Client: How does a nanobody grip a surface where greasy side chains lie among charged ones? The site is on a methylated-DNA--protein-cysteine methyltransferase from the Bacteroidota/Chlorobiota group.

The target sequence is: MTETIFYKGIVKSPVGNLEITATDKGVRRIEFLDEPITRIYEMNSQVQKCKQQLQEYFKGTRKLFTIDLDLQGTEFQKLVWMSLLTIPYAVTVSYKFIAKMVGDPNAVRAVGMANNKNNIPIIIPCHRIVGNKGSLTGYAGGLWRKDWLINHELEYSNSEKQLNLF

The starting nanobody is: QVQLVESGGGLVQAGGSLRLSCAASGFISDNSMLWWYRQAPGKEREWVAAIYIGTGKTWYADSVKGRFTISRDNAKNTVYLQMNSLKPEDTAVYYCNVIFVGANFSAEDYWGQGTQVTVSA

In silico complex, binder last:
Amino acid sequence: MTETIFYKGIVKSPVGNLEITATDKGVRRIEFLDEPITRIYEMNSQVQKCKQQLQEYFKGTRKLFTIDLDLQGTEFQKLVWMSLLTIPYAVTVSYKFIAKMVGDPNAVRAVGMANNKNNIPIIIPCHRIVGNKGSLTGYAGGLWRKDWLINHELEYSNSEKQLNLF
Amino acid sequence: QVQLVESGGGLVQAGGSLRLSCAASGFISDNSMLWWYRQAPGKEREWVAAIYIGTGKTWYADSVKGRFTISRDNAKNTVYLQMNSLKPEDTAVYYCNVIFVGANFSAEDYWGQGTQVTVSA
Repeated sequence: MTETIFYKGIVKSPVGNLEITATDKGVRRIEFLDEPITRIYEMNSQVQKCKQQLQEYFKGTRKLFTIDLDLQGTEFQKLVWMSLLTIPYAVTVSYKFIAKMVGDPNAVRAVGMANNKNNIPIIIPCHRIVGNKGSLTGYAGGLWRKDWLINHELEYSNSEKQLNLF
Repeated sequence: QVQLVESGGGLVQAGGSLRLSCAASGFISDNSMLWWYRQAPGKEREWVAAIYIGTGKTWYADSVKGRFTISRDNAKNTVYLQMNSLKPEDTAVYYCNVIFVGANFSAEDYWGQGTQVTVSA
């Protein structure tokens, strides 16, 4: 019997409340919530680390997440999500860019579908894929959140402190 | 873990060429992207070229496409940016950045210190 134990936490953010779900293997889901949460959460170390890093991200001090992920999806979905993890902070790329990366430049629509099925937004940066000429198309959390996240990263990407850290 | 050192910058006349190097110390997995960025004074930092280490596939920003070429030497653990037909607008500090996905899909990134490229009219 392989019943999986889930741990949860919540982070308030400019894009609404975020519910974190993790297993002992890593973060499995981040969910945008539009309603207040009154539940008591049982957190593990994965949730605690994810909560801290999300708070740092929204303050603009964290550019890269070092969170273990417990990915659930098809082989193709995982390839797309892994590819997104290599797209840097404040960079946006086309769906065709990702299709080429995963080895099938003709799979643009399938990449878009996998991007919308991303269970771990922000950490797997599905907001960093845009359509032609930067158009915002499709986002499970709504286009306003996608726009917010893109502009948030642009605001903090050119800080003099970031350049001097290298 | 990984340290990146850019080199090859300098002063060159418009129309000239330079080859930048990004030498890595330490392990870089096949599931890694290496990005070249540049930042001119008073401008936002922008990526100009990228290579996926595992397959050698490359991407170029429109502003450099056809003029810049990424290549690599796995024996020296080094990625090159060949910059041809340089323009004054290419003047910037150039940085390399490596992002790779490790165990349990955790990501790591590393940056070099940058190398100055100056293109005179």

Consultant: It has to cover nonpolar groups without stranding charges away from water. The target's helices present Met82, Leu85, Thr86, Phe97, Lys100 and Met101, and its loops present Leu64, Asp68, Leu69, Leu71 and Pro88. Numbering is sequential along each chain, with no antibody scheme. Every structure and binding effect here is computed, and none is measured.

Client: Call the best design so far the parent. What does W35H do in the nanobody's CDR1?

Consultant: It is predicted to impair binding severely. Trp35 hydrogen-bonds to the backbone of target Thr86 and rests against Ile87, Pro88, Val91 and Phe97. With histidine, no reliable pose emerges. Its smaller, more polar ring probably cannot supply both that bond and the broad nonpolar cover.

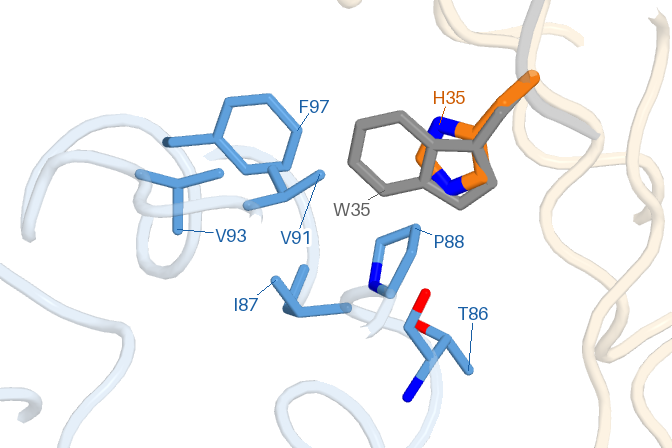
W35H near target Thr86, Pro88 and Phe97, overlaid on the parent's pose, with the old side chain gray, the new one orange and target residues blue. In every panel, a dashed line is a polar contact in that particular model; a bond that most other predictions lack is treated as absent in the text.

Client: What about W59Y/S106M?

Consultant: This mutant is predicted to bind more weakly. In CDR2, Trp59 lies against target Phe97, Lys100 and Met101, whereas Tyr59 meets Met82 in a different pose. In CDR3, Ser106 grazes target Thr66, Ile67 and Asp68, while Met106 grazes Phe97. Losing the broad indole may loosen the original arrangement, though either substitution could contribute.

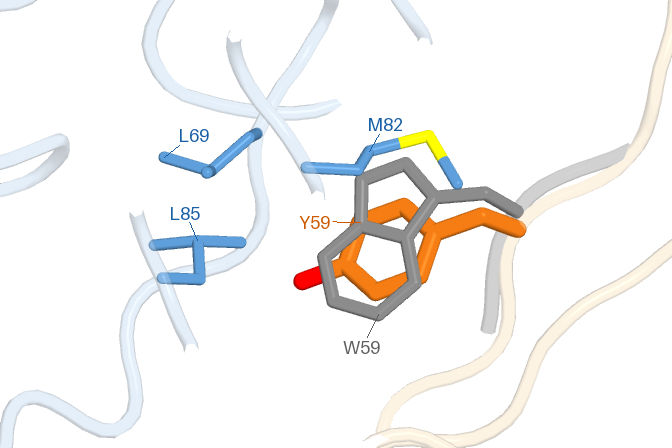
W59Y near target Leu69, Met82 and Leu85, with the parent overlaid on the new pose.

Client: And M33G/I99L?

Consultant: Predicted binding is much weaker. Met33 in CDR1 touches target Thr86, Phe97 and Met101, and Ile99 in CDR3 touches Thr86 and Pro88. The mutant has no dependable pose. Glycine adds backbone flexibility and leucine moves a branch point, and either might unsettle the fit around target Thr86.

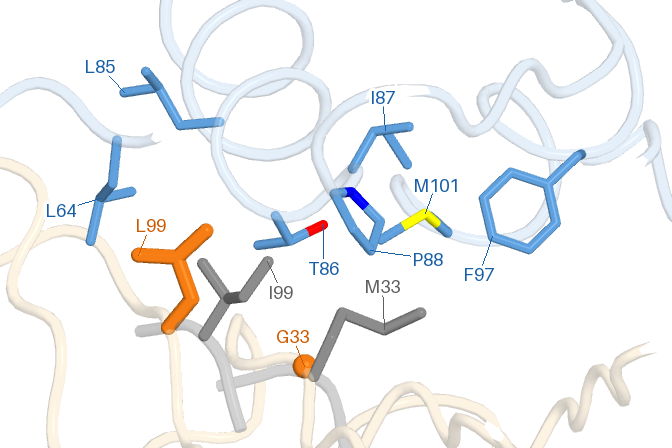
M33G/I99L near target Thr86, Pro88, Phe97 and Met101.

Client: How does M33Y fare?

Consultant: It is predicted to impair binding. Of methionine's target partners, tyrosine keeps only Thr86. The pose shifts, and nanobody Trp35 loses its hydrogen bond and its contacts with target Ile87 and Phe97. The rigid ring seems too bulky to sit beside that tryptophan.

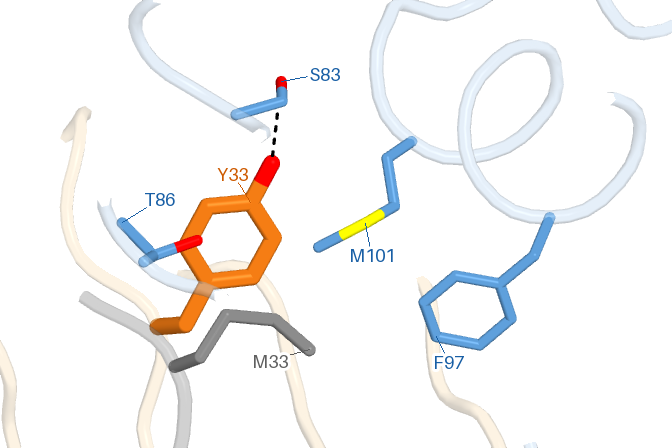
M33Y near target Ser83, Thr86, Phe97 and Met101.

Client: Suppose we take W59D/I99D.

Consultant: That mutant is predicted to bind far more weakly, and its placement is uncertain. Carboxylates replace the side chains covering target Phe97, Met101 and Pro88. Burying charge there is probably costly, even with target Lys100 nearby.

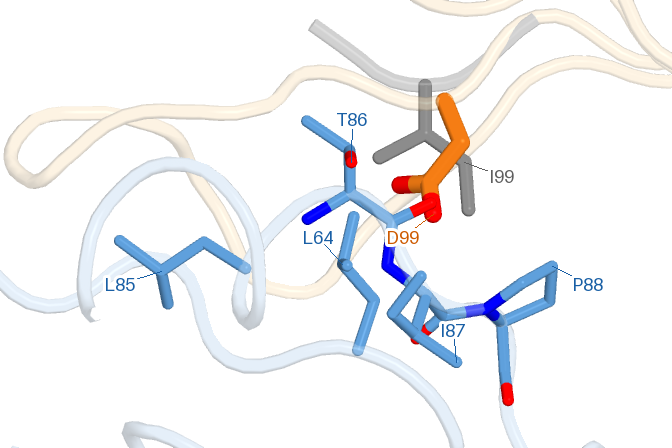
I99D near target Leu85, Thr86 and Pro88, overlaid on the parent's pose.

Client: What happens with N97D, at the base of CDR3?

Consultant: It is predicted to impair binding greatly, leaving no convincing pose. Nanobody Asn97 only brushes target Pro88, so lost contact explains little. Aspartate is nearly the same shape, which suggests that the added charge is the difficulty.

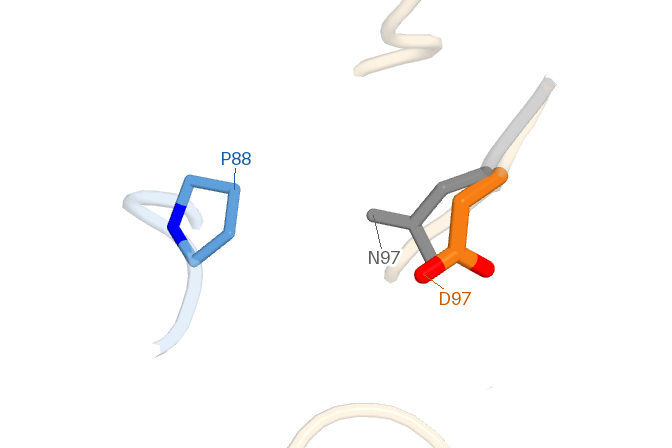
N97D beside target Pro88, overlaid on the parent's pose.

Client: And I99M/V101E, both in CDR3?

Consultant: Much weaker binding is predicted, with no settled pose. Nanobody Ile99 and Val101 normally fit against target Thr86 and Pro88, and Leu85, respectively. Methionine is more flexible, and glutamate would put charge against a leucine, but their effects cannot be separated.

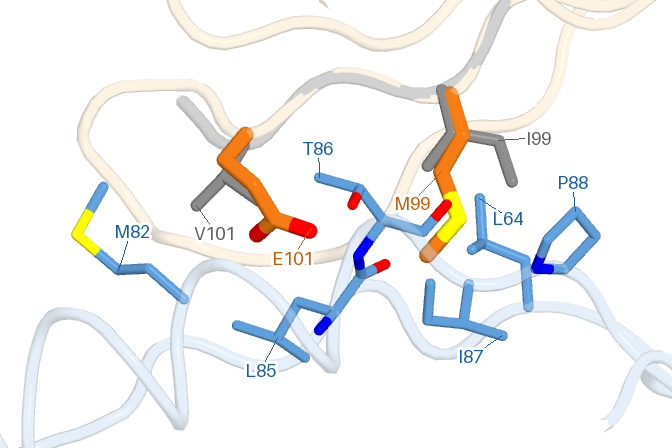
I99M/V101E near target Leu85, Thr86 and Pro88, overlaid on the parent's pose.

Client: What does S106R do?

Consultant: It is predicted to improve binding greatly, and the mutant becomes the parent. Where serine hardly reaches the target loop, arginine lies along Thr66 and Ile67 and forms a salt bridge with Asp68. Its length and positive tip seem well matched to that loop. Elsewhere, nanobody Asn31 gains target Met82, and Trp35 and Trp47 gain Leu165, although Trp35 gives up Ile87, Val91 and Phe97.

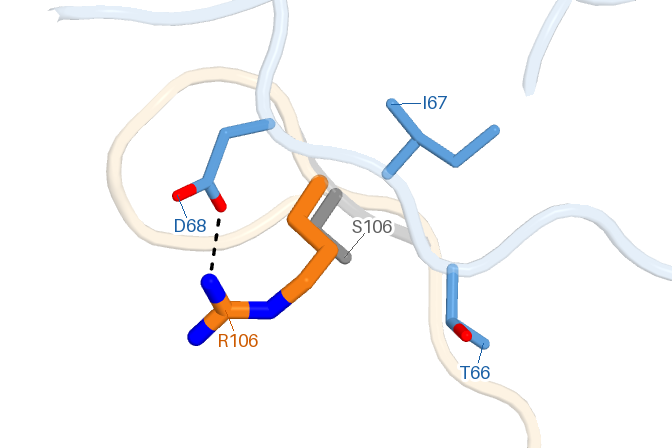
S106R beside target Thr66, Ile67 and Asp68.

Client: How about V101T/F105L?

Consultant: This mutant is predicted to bind much more weakly, and no trustworthy pose remains. In the parent's CDR3, Phe105 covers target Leu69, Leu71 and Met82. Leucine may underfill that patch, while threonine brings a hydroxyl to where valine meets target Leu85.

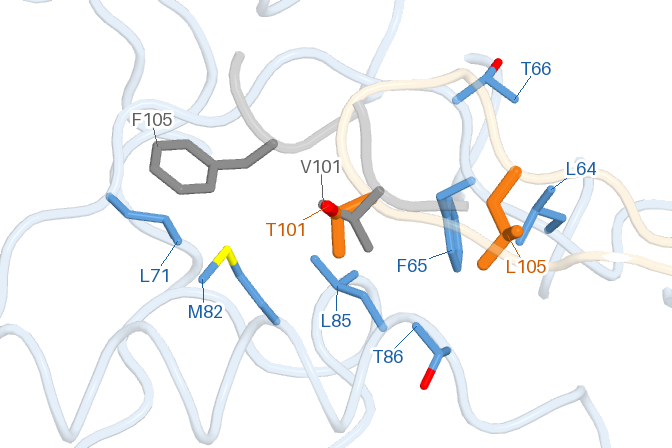
V101T/F105L near target Leu71, Met82 and Leu85, overlaid on the parent's pose.

Client: And M33A/F105Y?

Consultant: The pair is predicted to improve binding, and both substitutions carry forward. Ala33 touches target Thr86, whereas this parent's methionine touches Phe97 and Met101. Tyr105 keeps the ring's contacts with target Leu69, Leu71 and Met82. Nanobody Trp35 regains target Ile87 and Val91, while it and Trp47 lose Leu165. Alanine may give Trp35 room, but neither substitution can be credited alone.

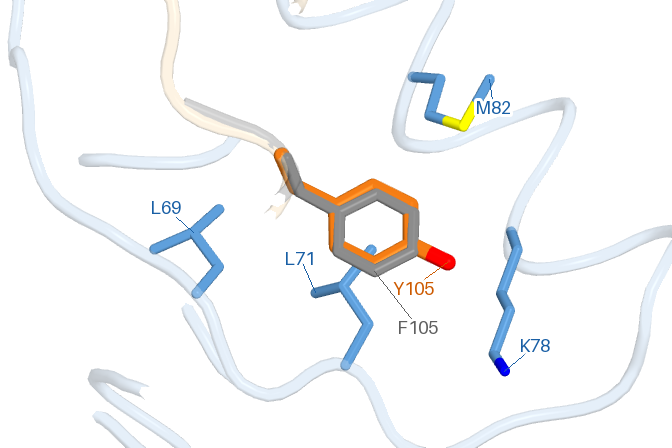
F105Y near target Leu69, Leu71, Lys78 and Met82.

Client: What comes of A33N/Y105V?

Consultant: It is predicted to impair binding sharply, with no reliable pose. Asparagine puts a larger, polar group by target Thr86, and valine probably lacks the reach to span target Leu69, Leu71 and Met82.

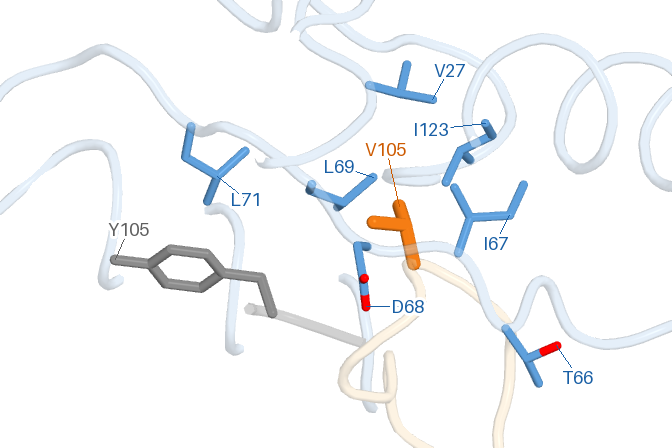
Y105V near target Asp68, Leu69 and Leu71, overlaid on the parent's pose.

Client: And Y105G/R106S?

Consultant: Predicted binding is far weaker, and the placement is unresolved. The mutant lacks both the ring on the target's leucines and the charge that pairs with target Asp68. Serine is compatible with a pose in the starting design, so glycine probably adds damage of its own.

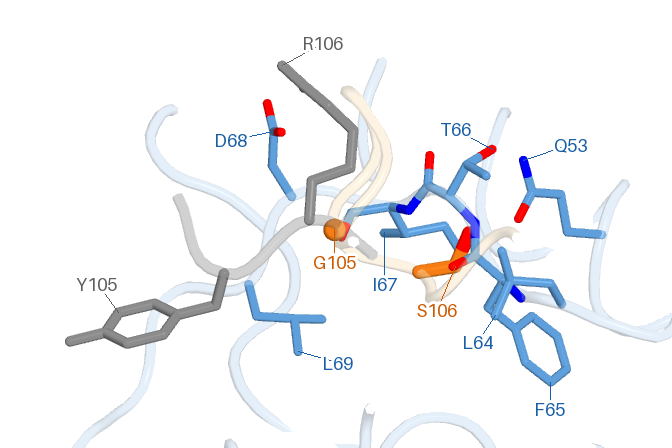
Y105G/R106S near target Thr66, Asp68 and Leu69, overlaid on the parent's pose.

Client: What about K57A/N104T?

Consultant: This mutant is predicted to bind more tightly and takes over as parent. Ala57 in CDR2 still touches target Lys100, but without a positive charge of its own. Thr104 in CDR3 keeps asparagine's contact with target Asp68 and the backbone bond to Leu69, and adds a hydrogen bond to Asp68. Either could help. Nanobody Trp35 also trades target Val91 for Leu165, and framework Glu44 leaves target Asn158 to bond with the backbone of Glu160, despite their like charges.

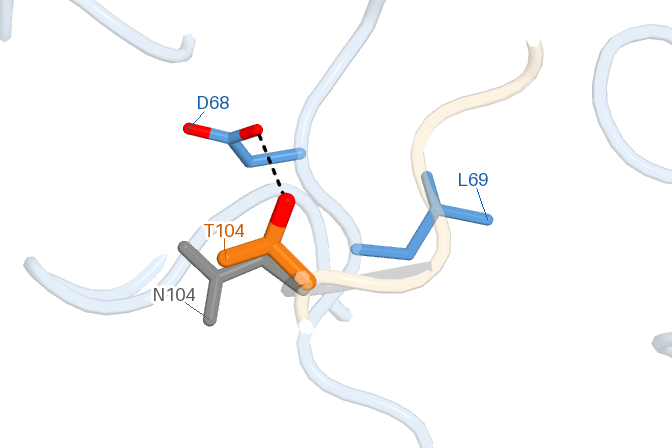
N104T beside target Asp68 and Leu69.

Client: How does Y105K/E108D do?

Consultant: It is predicted to impair binding heavily, and no credible pose results. Lysine would bring charge to target Leu69, Leu71 and Met82. Glu108 in CDR3 only skims target Leu64, so losing the ring is the likelier cause, though that is an inference.

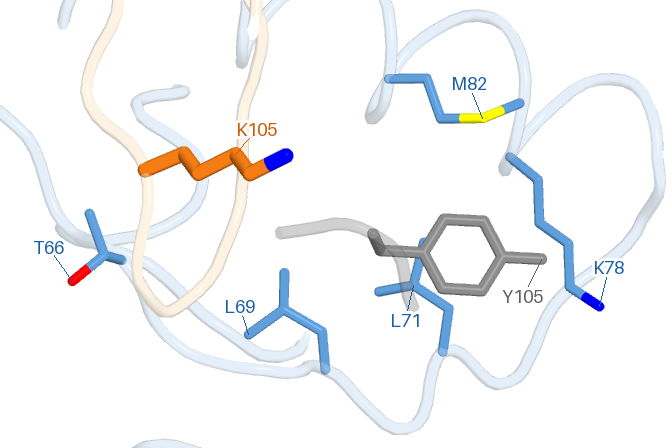
Y105K near target Leu69, Leu71, Lys78 and Met82, overlaid on the parent's pose.

Client: And A57Y/D109V?

Consultant: The mutant is predicted to bind more weakly. Tyr57 reaches beyond target Lys100 to Phe97 and Met101, and Val109 in CDR3 touches target Leu64 as aspartate does. Nanobody Glu44 and Trp47 pick up target Asn158 and Gln162, but Glu44 loses its hydrogen bond, and Trp35 loses target Phe97 and Leu165. The new ring may win its contacts at the expense of existing ones.

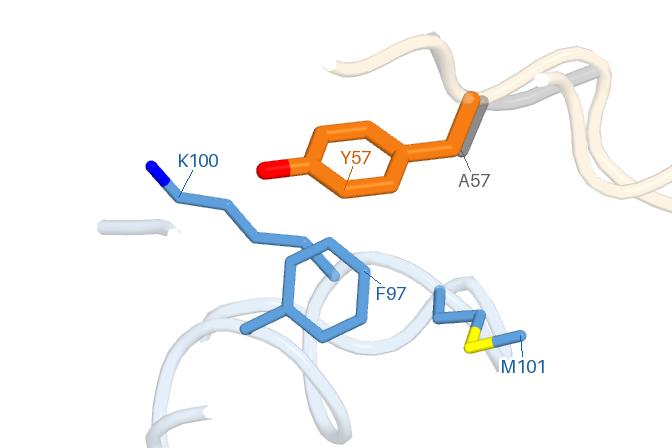
A57Y near target Phe97, Lys100 and Met101.

Client: What does A33I/R106S give?

Consultant: Much weaker predicted binding. Ile33 still touches target Thr86, but Ser106 merely brushes Thr66, and the salt bridge to Asp68 is gone. The pose shifts, and nanobody Trp35 loses target Ile87, Phe97 and Leu165. This fits the value of arginine seen earlier, perhaps with added crowding from isoleucine.

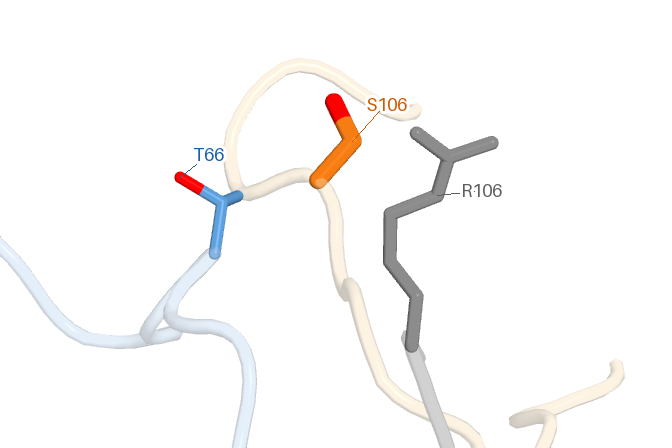
R106S beside target Thr66, with the parent overlaid on the new pose.

Client: How about I99E/Y105M?

Consultant: It is predicted to impair binding. The nanobody adopts another pose, with Glu99 against target Lys96 instead of Thr86 and Pro88, and Met105 without a lasting partner. The carboxylate may favor a lysine over its original, less polar surroundings. The contacts do not explain why the penalty is milder than for other substitutions at these positions.

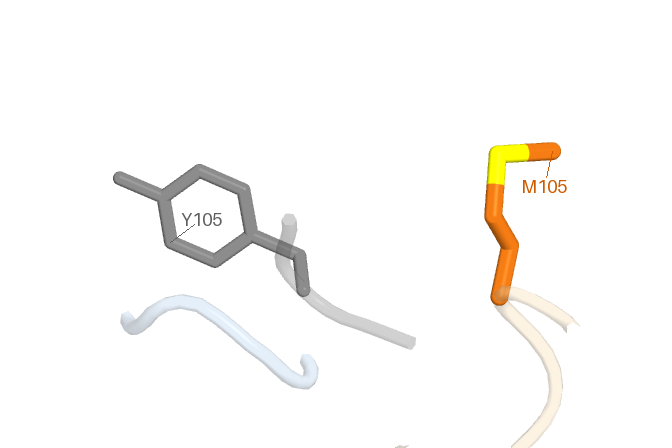
Y105M with the parent overlaid on the new pose, with no target residue near enough to draw.

Client: And T104S/Y105R?

Consultant: This mutant is predicted to bind far more weakly. Ser104 only grazes target Asp68 and Leu69, losing the hydrogen bonds to both. Arg105 keeps target Leu71 and Met82 but loses Leu69 and sits near the like charge of Lys78. Nanobody Arg106 gains a bond to the backbone of target Thr66, while Glu44 loses its bond to Glu160. Repulsion and a looser CDR3 could both contribute.

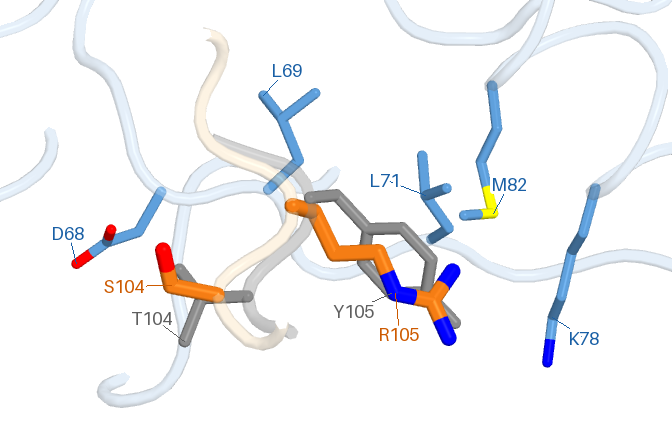
T104S/Y105R near target Asp68, Leu69, Leu71, Lys78 and Met82.

Client: Which design comes out best overall?

Consultant: The one carrying M33A/K57A/N104T/F105Y/S106R. It is predicted to bind much more tightly than the start, with a confidently modelled interface.

Its sequence is: QVQLVESGGGLVQAGGSLRLSCAASGFISDNSALWWYRQAPGKEREWVAAIYIGTGATWYADSVKGRFTISRDNAKNTVYLQMNSLKPEDTAVYYCNVIFVGATYRAEDYWGQGTQVTVSA

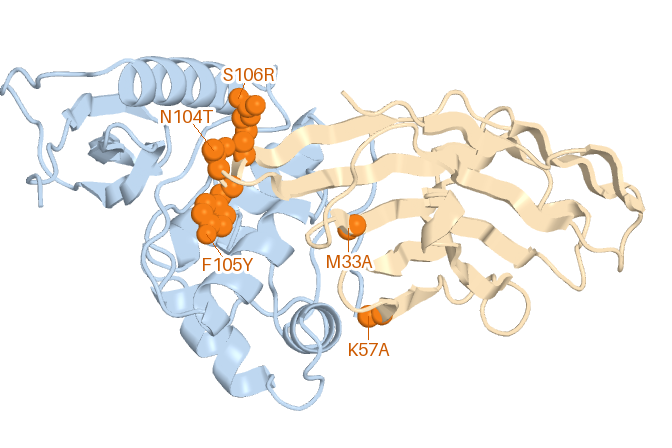
The whole final complex, with the target pale blue, the nanobody pale orange and side chains that differ from the start as orange spheres.

Client: So what does this target want from a binder?

Consultant: The predictions favor nonpolar cover with well-placed polar partners. Nanobody Trp35 bonds to the backbone of target Thr86 and covers Pro88, while Trp59 covers target Phe97, Lys100 and Met101. Nanobody Ile99 and Val101 supply compact, branched side chains against target Leu85, Thr86 and Pro88. Position 105 suits an aromatic ring over target Leu69, Leu71 and Met82. Beside it, Arg106 pairs with target Asp68, the clearest single gain, and Thr104 hydrogen-bonds to the same aspartate. Alanine suits nanobody positions 33 and 57.

The predictions disfavor histidine at nanobody position 35, tyrosine at 33 and aspartate at 97. They also argue against acids at 59, 99 or 101 and against small or positive side chains at 105, although that evidence, like the case for the alanines and Thr104, comes from paired substitutions.